# A helical minibinder for a HicB family protein

The target is a HicB family toxin-antitoxin system protein from an Actinomycetes bacterium.

Target sequence: MAKFIVEVYRDGKWWMADIAKLDLLTQARRLADIEHAAREAIAVTLDVDSRDCEIEIRMRPISEIDVDTMRAEIRRVHEAASVLEREATVKSKELTQRLAQAGVPLRDIGTIIGFSHQRAHQLLER

Starting binder sequence: GIREQERAAEGYARAFKKILKEVNKEVKRAVREGSSEEVKEAVFSLQHELTDIVRDLRTLTRRLRALQ

Modelled complex:
Amino acid sequence: MAKFIVEVYRDGKWWMADIAKLDLLTQARRLADIEHAAREAIAVTLDVDSRDCEIEIRMRPISEIDVDTMRAEIRRVHEAASVLEREATVKSKELTQRLAQAGVPLRDIGTIIGFSHQRAHQLLER
Amino acid sequence: GIREQERAAEGYARAFKKILKEVNKEVKRAVREGSSEEVKEAVFSLQHELTDIVRDLRTLTRRLRALQ
Repeated sequence: MAKFIVEVYRDGKWWMADIAKLDLLTQARRLADIEHAAREAIAVTLDVDSRDCEIEIRMRPISEIDVDTMRAEIRRVHEAASVLEREATVKSKELTQRLAQAGVPLRDIGTIIGFSHQRAHQLLER
Repeated sequence: GIREQERAAEGYARAFKKILKEVNKEVKRAVREGSSEEVKEAVFSLQHELTDIVRDLRTLTRRLRALQ
């Protein structure tokens, strides 16, 4: 199974896909369409099903902007935020359960933690 | 019959692929030479149209082959 590097860059109002291994250049108006365009061009050139083409998209820098590095950083921040949100939920559930076991009414648990007693009830749900 | 239609579709796919190869060269030339947007639009559009035609003819060939 051959893997093709597809170098993507901007040329005027076009996104270009350069598949150097095949000496092949294609394009699309929208970045979202470039992978499909490249895959179709490769498939026709090699006479194979486009689903059998393995490609790796590599973005050429746009001016001084390193888009791939910035995207990776944004993705890491999103993942970290998701972990923190999950941890906050776990800790809130643990505190809610302990307060309920101590006999604190659900209304008051919500006040302690900072959300509605309805939400506290949901955290105790079985 | 079906076998004759399969061979015709395959032949057309090969013929259009030869034309596509020449158009691929023109696409690279247009970019390298910085052709006008009008020229780029024409040659890029032709490349995609021929790519679709070749793909569709290959699909037709496979379907006809399966009927045999």

All structures and binding effects described here are computed predictions that only experiments could confirm.

## Trial 1

K28→Y + H48→Q changes both binder helices. In the parent sequence (the best binder so far), K28 on helix 1 forms a salt bridge with target D23 and lies against L25, while H48 on helix 2 hydrogen-bonds to target T26 and Q27. Predicted affinity falls sharply, and the variant cannot be placed reliably on the target. Tyrosine lacks lysine's charge and glutamine lacks histidine's ring, so either could be responsible.

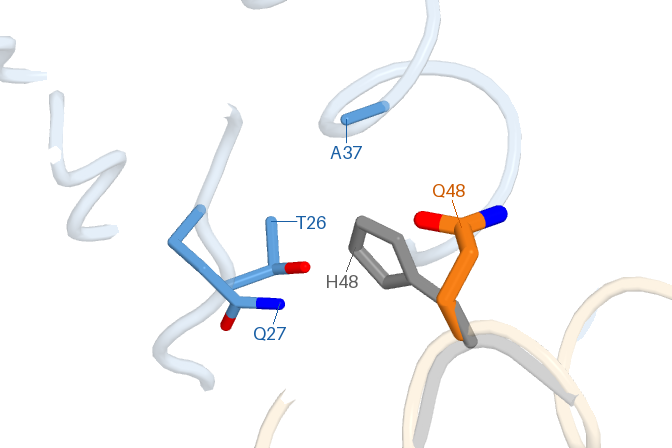
H48→Q, superimposed on the parent's pose near target T26, Q27 and A37, with the old side chain gray, the new one orange and target residues blue. Here and below, any dashes link polar atoms that lie close in one sampled model; the text follows the consensus of the predictions, so the two can differ.

## Trial 2

Q5→E alters a position early in helix 1 with no lasting target contact. Predicted binding is stronger, and this becomes the parent sequence. E5 also stays clear of the target, and binder F44 loses a backbone hydrogen bond to target Q27, so contacts do not explain the gain. A negative charge near a helix's N-terminus may stabilize it.

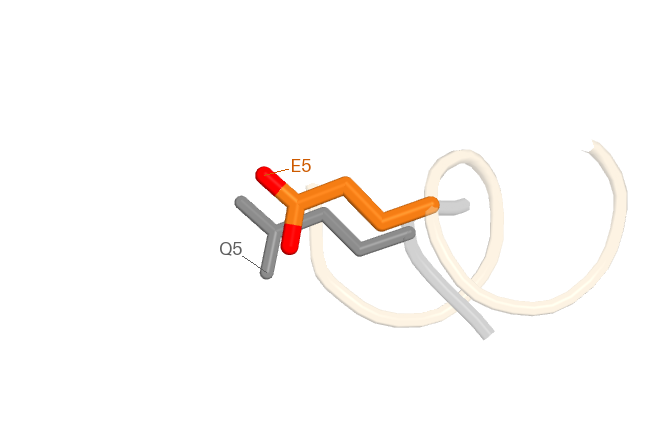
Q5→E, with no target residue close enough to show.

## Trial 3

E10→K reverses a charge on helix 1, away from the interface. Predicted affinity is essentially unchanged, and the parent sequence stays. The lysine finds no target partner either, which probably explains the tolerance.

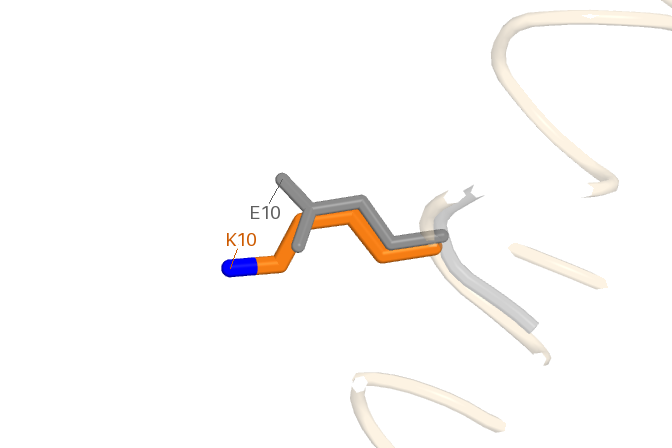
E10→K, with no target residue nearby.

## Trial 4

Q47→N shortens a helix 2 residue that hydrogen-bonds to the target's L25 backbone and to T26. Predicted binding holds level, and the mutation is not kept. N47 retains the L25 bond and trades T26 for target Q27, while binder N24 and F44 gain hydrogen bonds to the same strand. The shorter amide seems able to support an alternative network here.

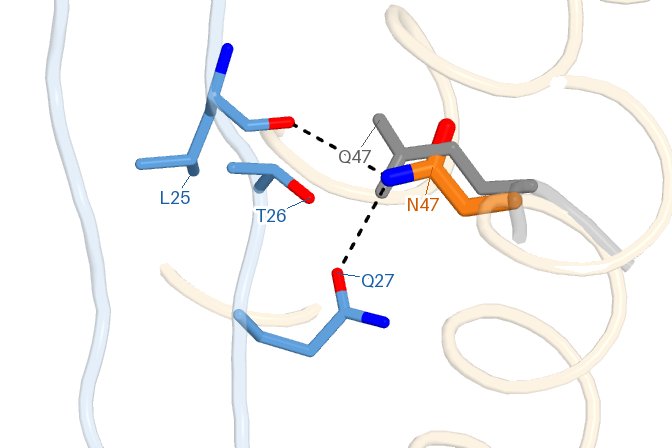
Q47→N beside target L25, T26 and Q27.

## Trial 5

F44→L + R58→K changes two sites on helix 2. F44 rests on target W14, M16 and Q27, while R58 pairs with target D47 and hydrogen-bonds to the V44 backbone. Predicted binding is much weaker, with no dependable pose. Lysine preserves the charge, whereas leucine gives up a broad aromatic face, so I suspect position 44, though the two are not separated.

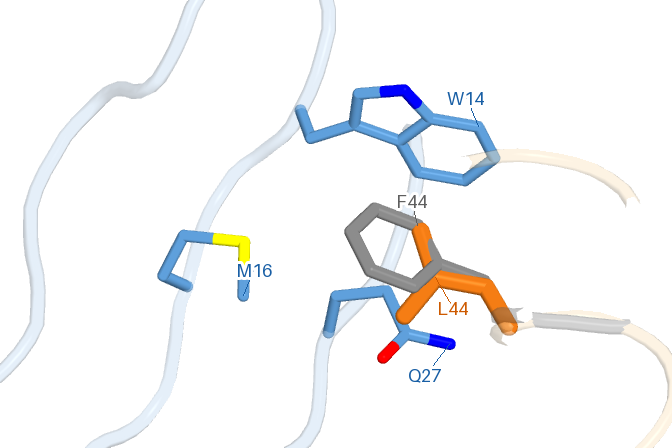
F44→L, superimposed on the parent's pose, with target W14, M16 and Q27.

## Trial 6

Next comes N24→M + E37→V + R55→N. Binder N24 grazes target L24, E37 hydrogen-bonds to target W14, and R55 forms a salt bridge with target E40. Predicted affinity drops steeply, and no convincing complex emerges. Valine cannot make the side-chain hydrogen bond and asparagine cannot make the salt bridge, so the losses may add up.

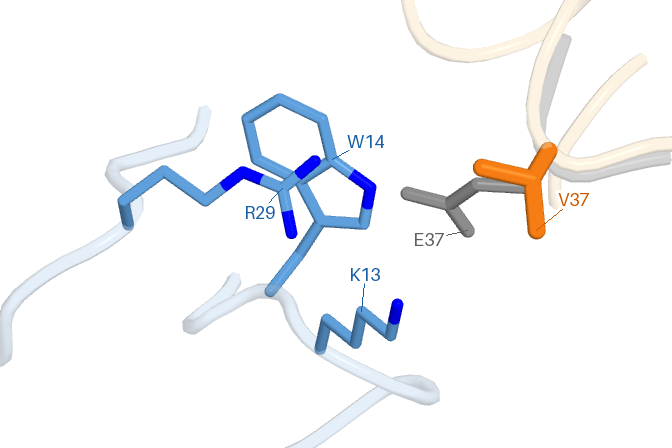
E37→V, overlaid on the parent's pose, near target K13, W14 and R29.

## Trial 7

F44→Y adds a hydroxyl to the ring that lies on target W14, M16 and Q27. Predicted affinity stays about the same, and the parent sequence is retained. Y44 covers the same residues, suggesting that the ring does the work and the hydroxyl adds little.

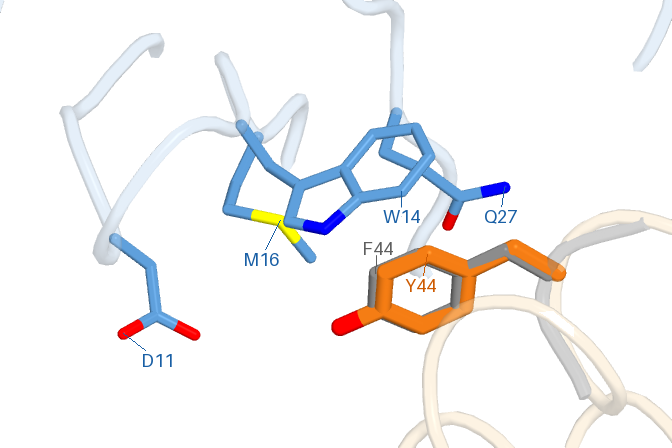
F44→Y among target D11, W14, M16 and Q27.

## Trial 8

K28→R + F44→Y + V54→N alters the lysine paired with target D23, the ring on target W14, and a helix 2 valine that touches target V44. Predicted binding is far weaker, and the binder's placement becomes uncertain. Since Y44 is tolerated alone, suspicion falls on the other two. Asparagine in particular is a poor partner for the target's nonpolar valine.

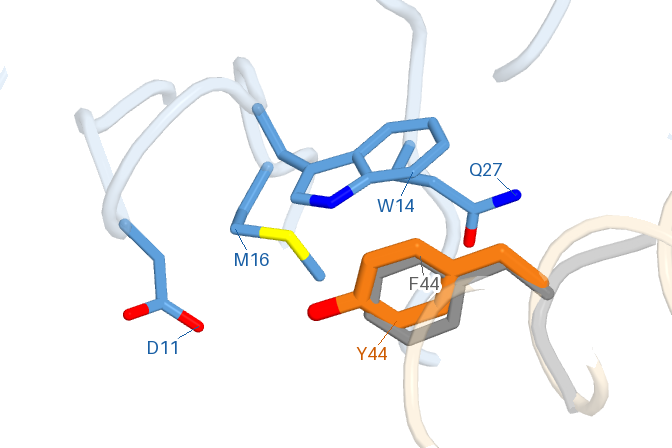
F44→Y, overlaid on the parent's pose, with target D11, W14, M16 and Q27.

## Trial 9

R58→Q + T59→K changes neighbors on helix 2. R58 engages target D47 and the V44 backbone, while T59 has no steady contact. Predicted affinity rises, and both mutations enter the parent sequence. Q58 gives up the salt bridge but keeps the backbone bond and lies against both V44 and D47. K59 remains free of the target. Closer packing or lysine's greater helix propensity could account for the gain.

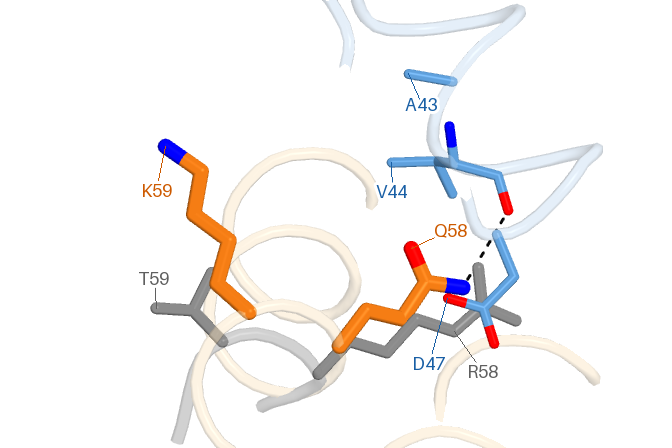
R58→Q + T59→K near target A43, V44 and D47.

## Trial 10

In L20→V + F44→N + Q58→F, binder L20 only brushes target V44, F44 covers the W14 patch, and Q58 bonds to the target's V44 backbone. The result is a large fall in predicted affinity, without a trustworthy pose. Asparagine offers little nonpolar surface and phenylalanine has no side-chain hydrogen-bond donor, both plausible causes.

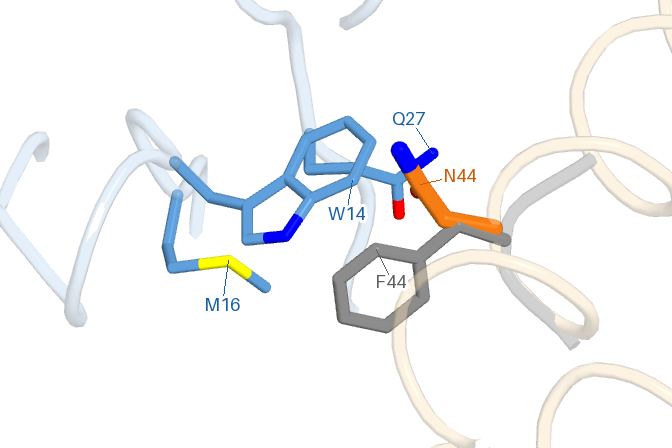
F44→N, superimposed on the parent's pose, with target W14, M16 and Q27.

## Trial 11

K28→R + Q58→H + R62→E involves the binder's links to target D23, to the V44 backbone and, through the R62 salt bridge on helix 2, to D47. Predicted binding weakens greatly. R28 keeps D23 and also reaches target D18, but H58 loses the backbone bond and E62 makes no steady contact. Binder K17 picks up D47, evidently without compensating. The damage probably lies near that aspartate, where E62 introduces a like charge.

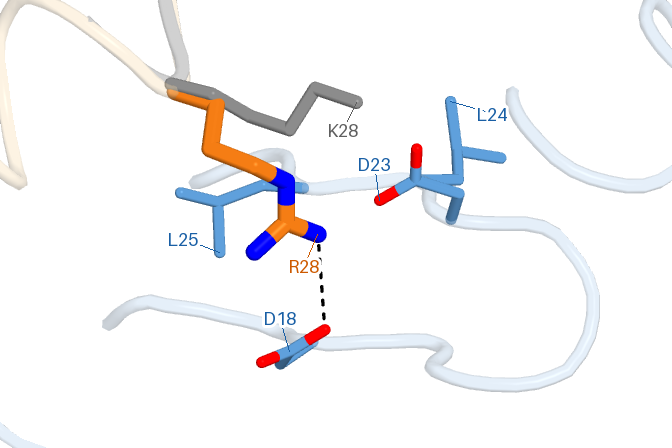
K28→R with target D18, D23, L24 and L25.

## Trial 12

K28→L + Q47→N changes two residues facing the target's D23–T26 stretch, where K28 holds D23 and Q47 bonds to L25 and T26. Predicted affinity falls a long way. L28 still touches target L25 but cannot pair with D23. N47 now merely skims the strand, and binder H48 loses its bond to T26. Asparagine is tolerated in trial 4, so perhaps it suffices only while K28 holds the strand nearby.

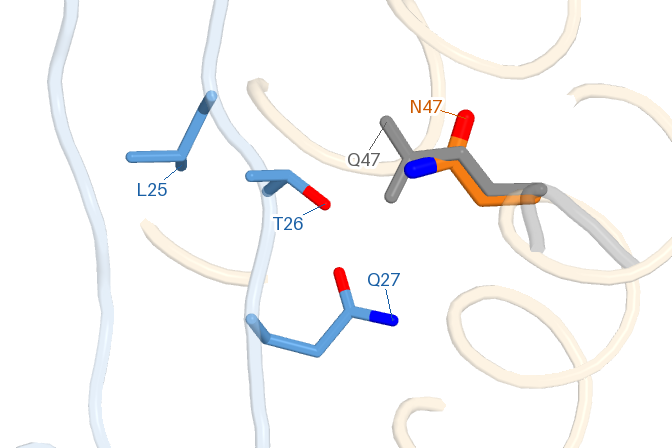
Q47→N alongside target L25, T26 and Q27.

## Trial 13

Q47→S puts a small hydroxyl side chain in place of the amide bonded to target L25 and T26. Predicted binding is much weaker. S47 loses both hydrogen bonds and only grazes target Q27, and extra packing by binder K28 and V31 does not make up for it. With a single mutation, this is good evidence that position 47 needs enough reach to bond to the strand.

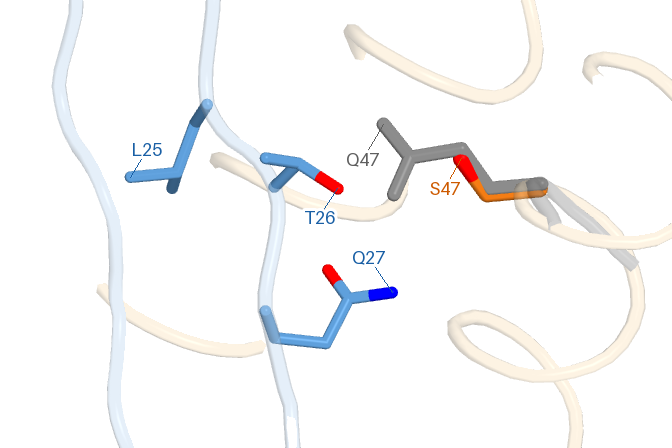
Q47→S facing target L25, T26 and Q27.

## Trial 14

E41→N + R62→K alters two charged residues on helix 2. E41 lies on target W14 and pairs with R29, while R62 pairs with target D47. There is a steep drop in predicted affinity. K62 preserves the salt bridge and adds a bond to the D47 backbone, whereas N41 loses R29 and hardly reaches W14. That makes position 41 the likelier cause.

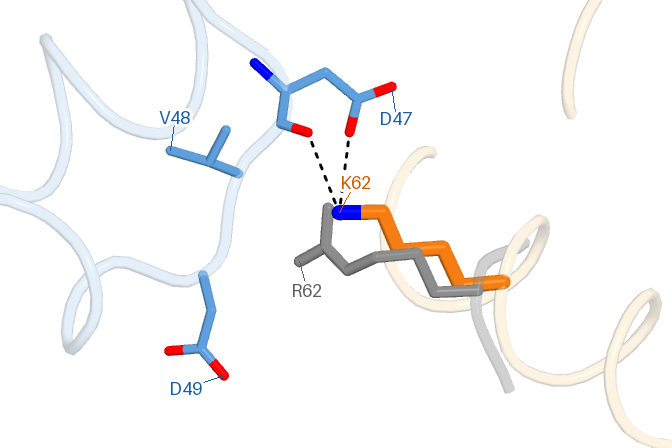
R62→K near target D47, V48 and D49.

## Trial 15

V27→F + E37→R enlarges a helix 1 residue resting on target L25 and reverses the charge of the one bonded to target W14. Predicted binding is far weaker, and no reliable pose is found. Phenylalanine may crowd L25, or arginine may be repelled by the target's nearby K13 and R29.

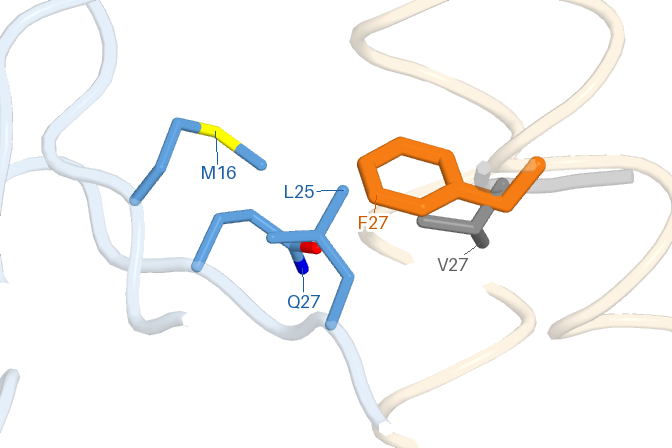
V27→F, overlaid on the parent's pose, with target M16, L25 and Q27.

## Trial 16

V31→P + E41→Y replaces another helix 1 contact with target L25, along with the partner of target R29. Predicted affinity falls, though less severely than in the previous trial. P31 leaves L25 and only brushes target D11 and M16, while Y41 keeps the W14 contact but lacks the salt bridge. Either loss could matter, and proline may also distort the helix.

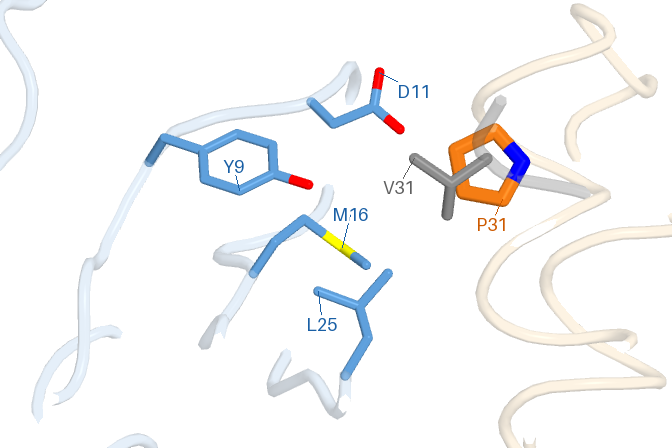
V31→P near target Y9, D11, M16 and L25.

## Trial 17

G1→S changes the binder's N-terminal residue, which has no steady target contact. Predicted binding is about as before, so glycine stays. Serine is likewise out of contact, and a new touch between binder V31 and target M16 brings no evident benefit.

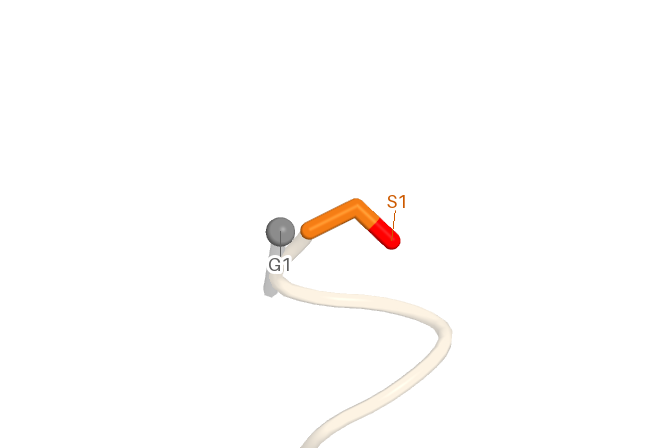
G1→S, with no target residue in range.

## Trial 18

E10→K + E26→L + S45→A changes two positions on helix 1 and one on helix 2, none in steady contact with the target. Predicted binding is stronger, and all three join the parent sequence. The new side chains also stay off the target, leaving the gain unexplained by contacts. K10 alone makes no difference in trial 3, which points toward the other two or the combination. Leucine and alanine both favor helices and might steady the fold.

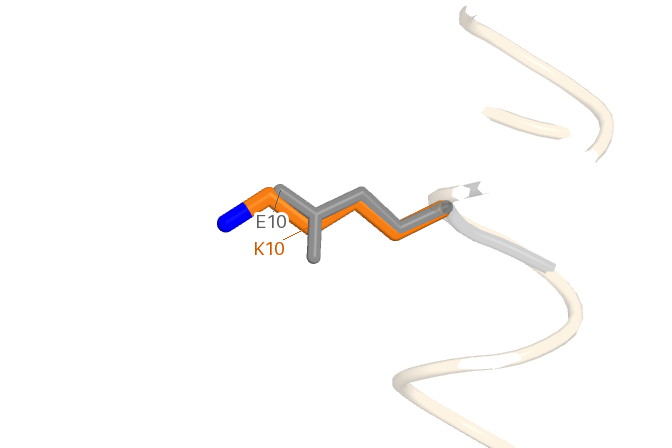
E10→K, with no target residue close by.

## Trial 19

N24→G + V27→A + F44→L shrinks the binder residues that graze target L24, rest on L25 and cover the W14 patch, respectively. Predicted affinity falls sharply, and the variant has no well-defined pose. Reduced packing is a likely reason, and glycine may also loosen helix 1.

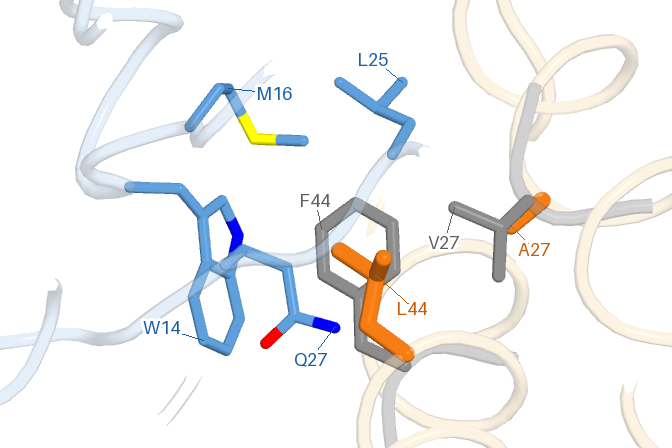
F44→L and V27→A, superimposed on the parent's pose, with target W14, M16, L25 and Q27.

## The resulting design

The best design comes from trial 18 and carries Q5→E + E10→K + E26→L + S45→A + R58→Q + T59→K. Its modelled interface is well defined, and its predicted binding is much stronger than the starting binder's. Among the mutated positions, only 58 steadily contacts the target.

Final binder sequence: GIREEERAAKGYARAFKKILKEVNKLVKRAVREGSSEEVKEAVFALQHELTDIVRDLQKLTRRLRALQ

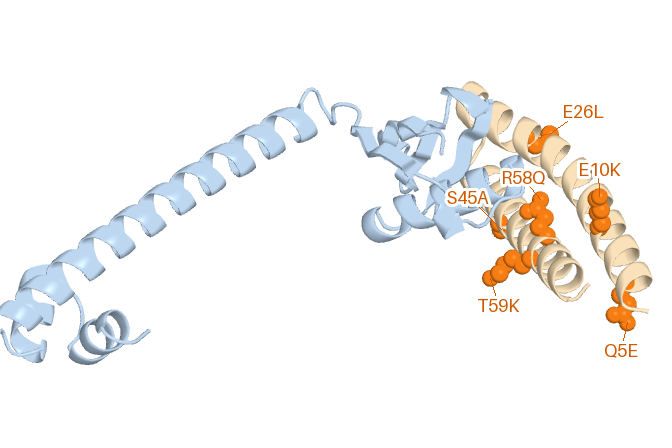
The whole final complex, with the target pale blue, the binder pale orange and the side chains that differ from the start as orange spheres.

## What the predictions favor

Along the target's L25–Q27 strand, the predictions favor hydrogen-bonding side chains with enough reach: glutamine at binder position 47, alongside H48. Serine at 47 is costly, and asparagine appears to depend on its context. Position 44 suits an aromatic ring, phenylalanine or tyrosine, over target W14, M16 and Q27. Every variant with a smaller residue there has far weaker predicted binding, though each carries other mutations too.

The remaining preferences are inferred from modelled contacts and combined mutations. Compact nonpolar residues suit the target's hydrophobic spots, with binder V27 and V31 on L25, and binder T51 and V54 on V44. Binder K17 and Q58 hydrogen-bond to the backbone around target V44, and position 58 does not need a charge. Elsewhere, complementary charges are favored: binder K28, K40, R55 and R62 meet target D23, D11, E40 and D47, respectively, while binder E37 and E41 meet target K13 and R29 beside W14.

Avoid removing or reversing those charges, markedly resizing the residues on target L25, or putting proline or glycine within the contacting helices. With that interface preserved, the predictions favor trying helix-friendly substitutions at positions away from the target.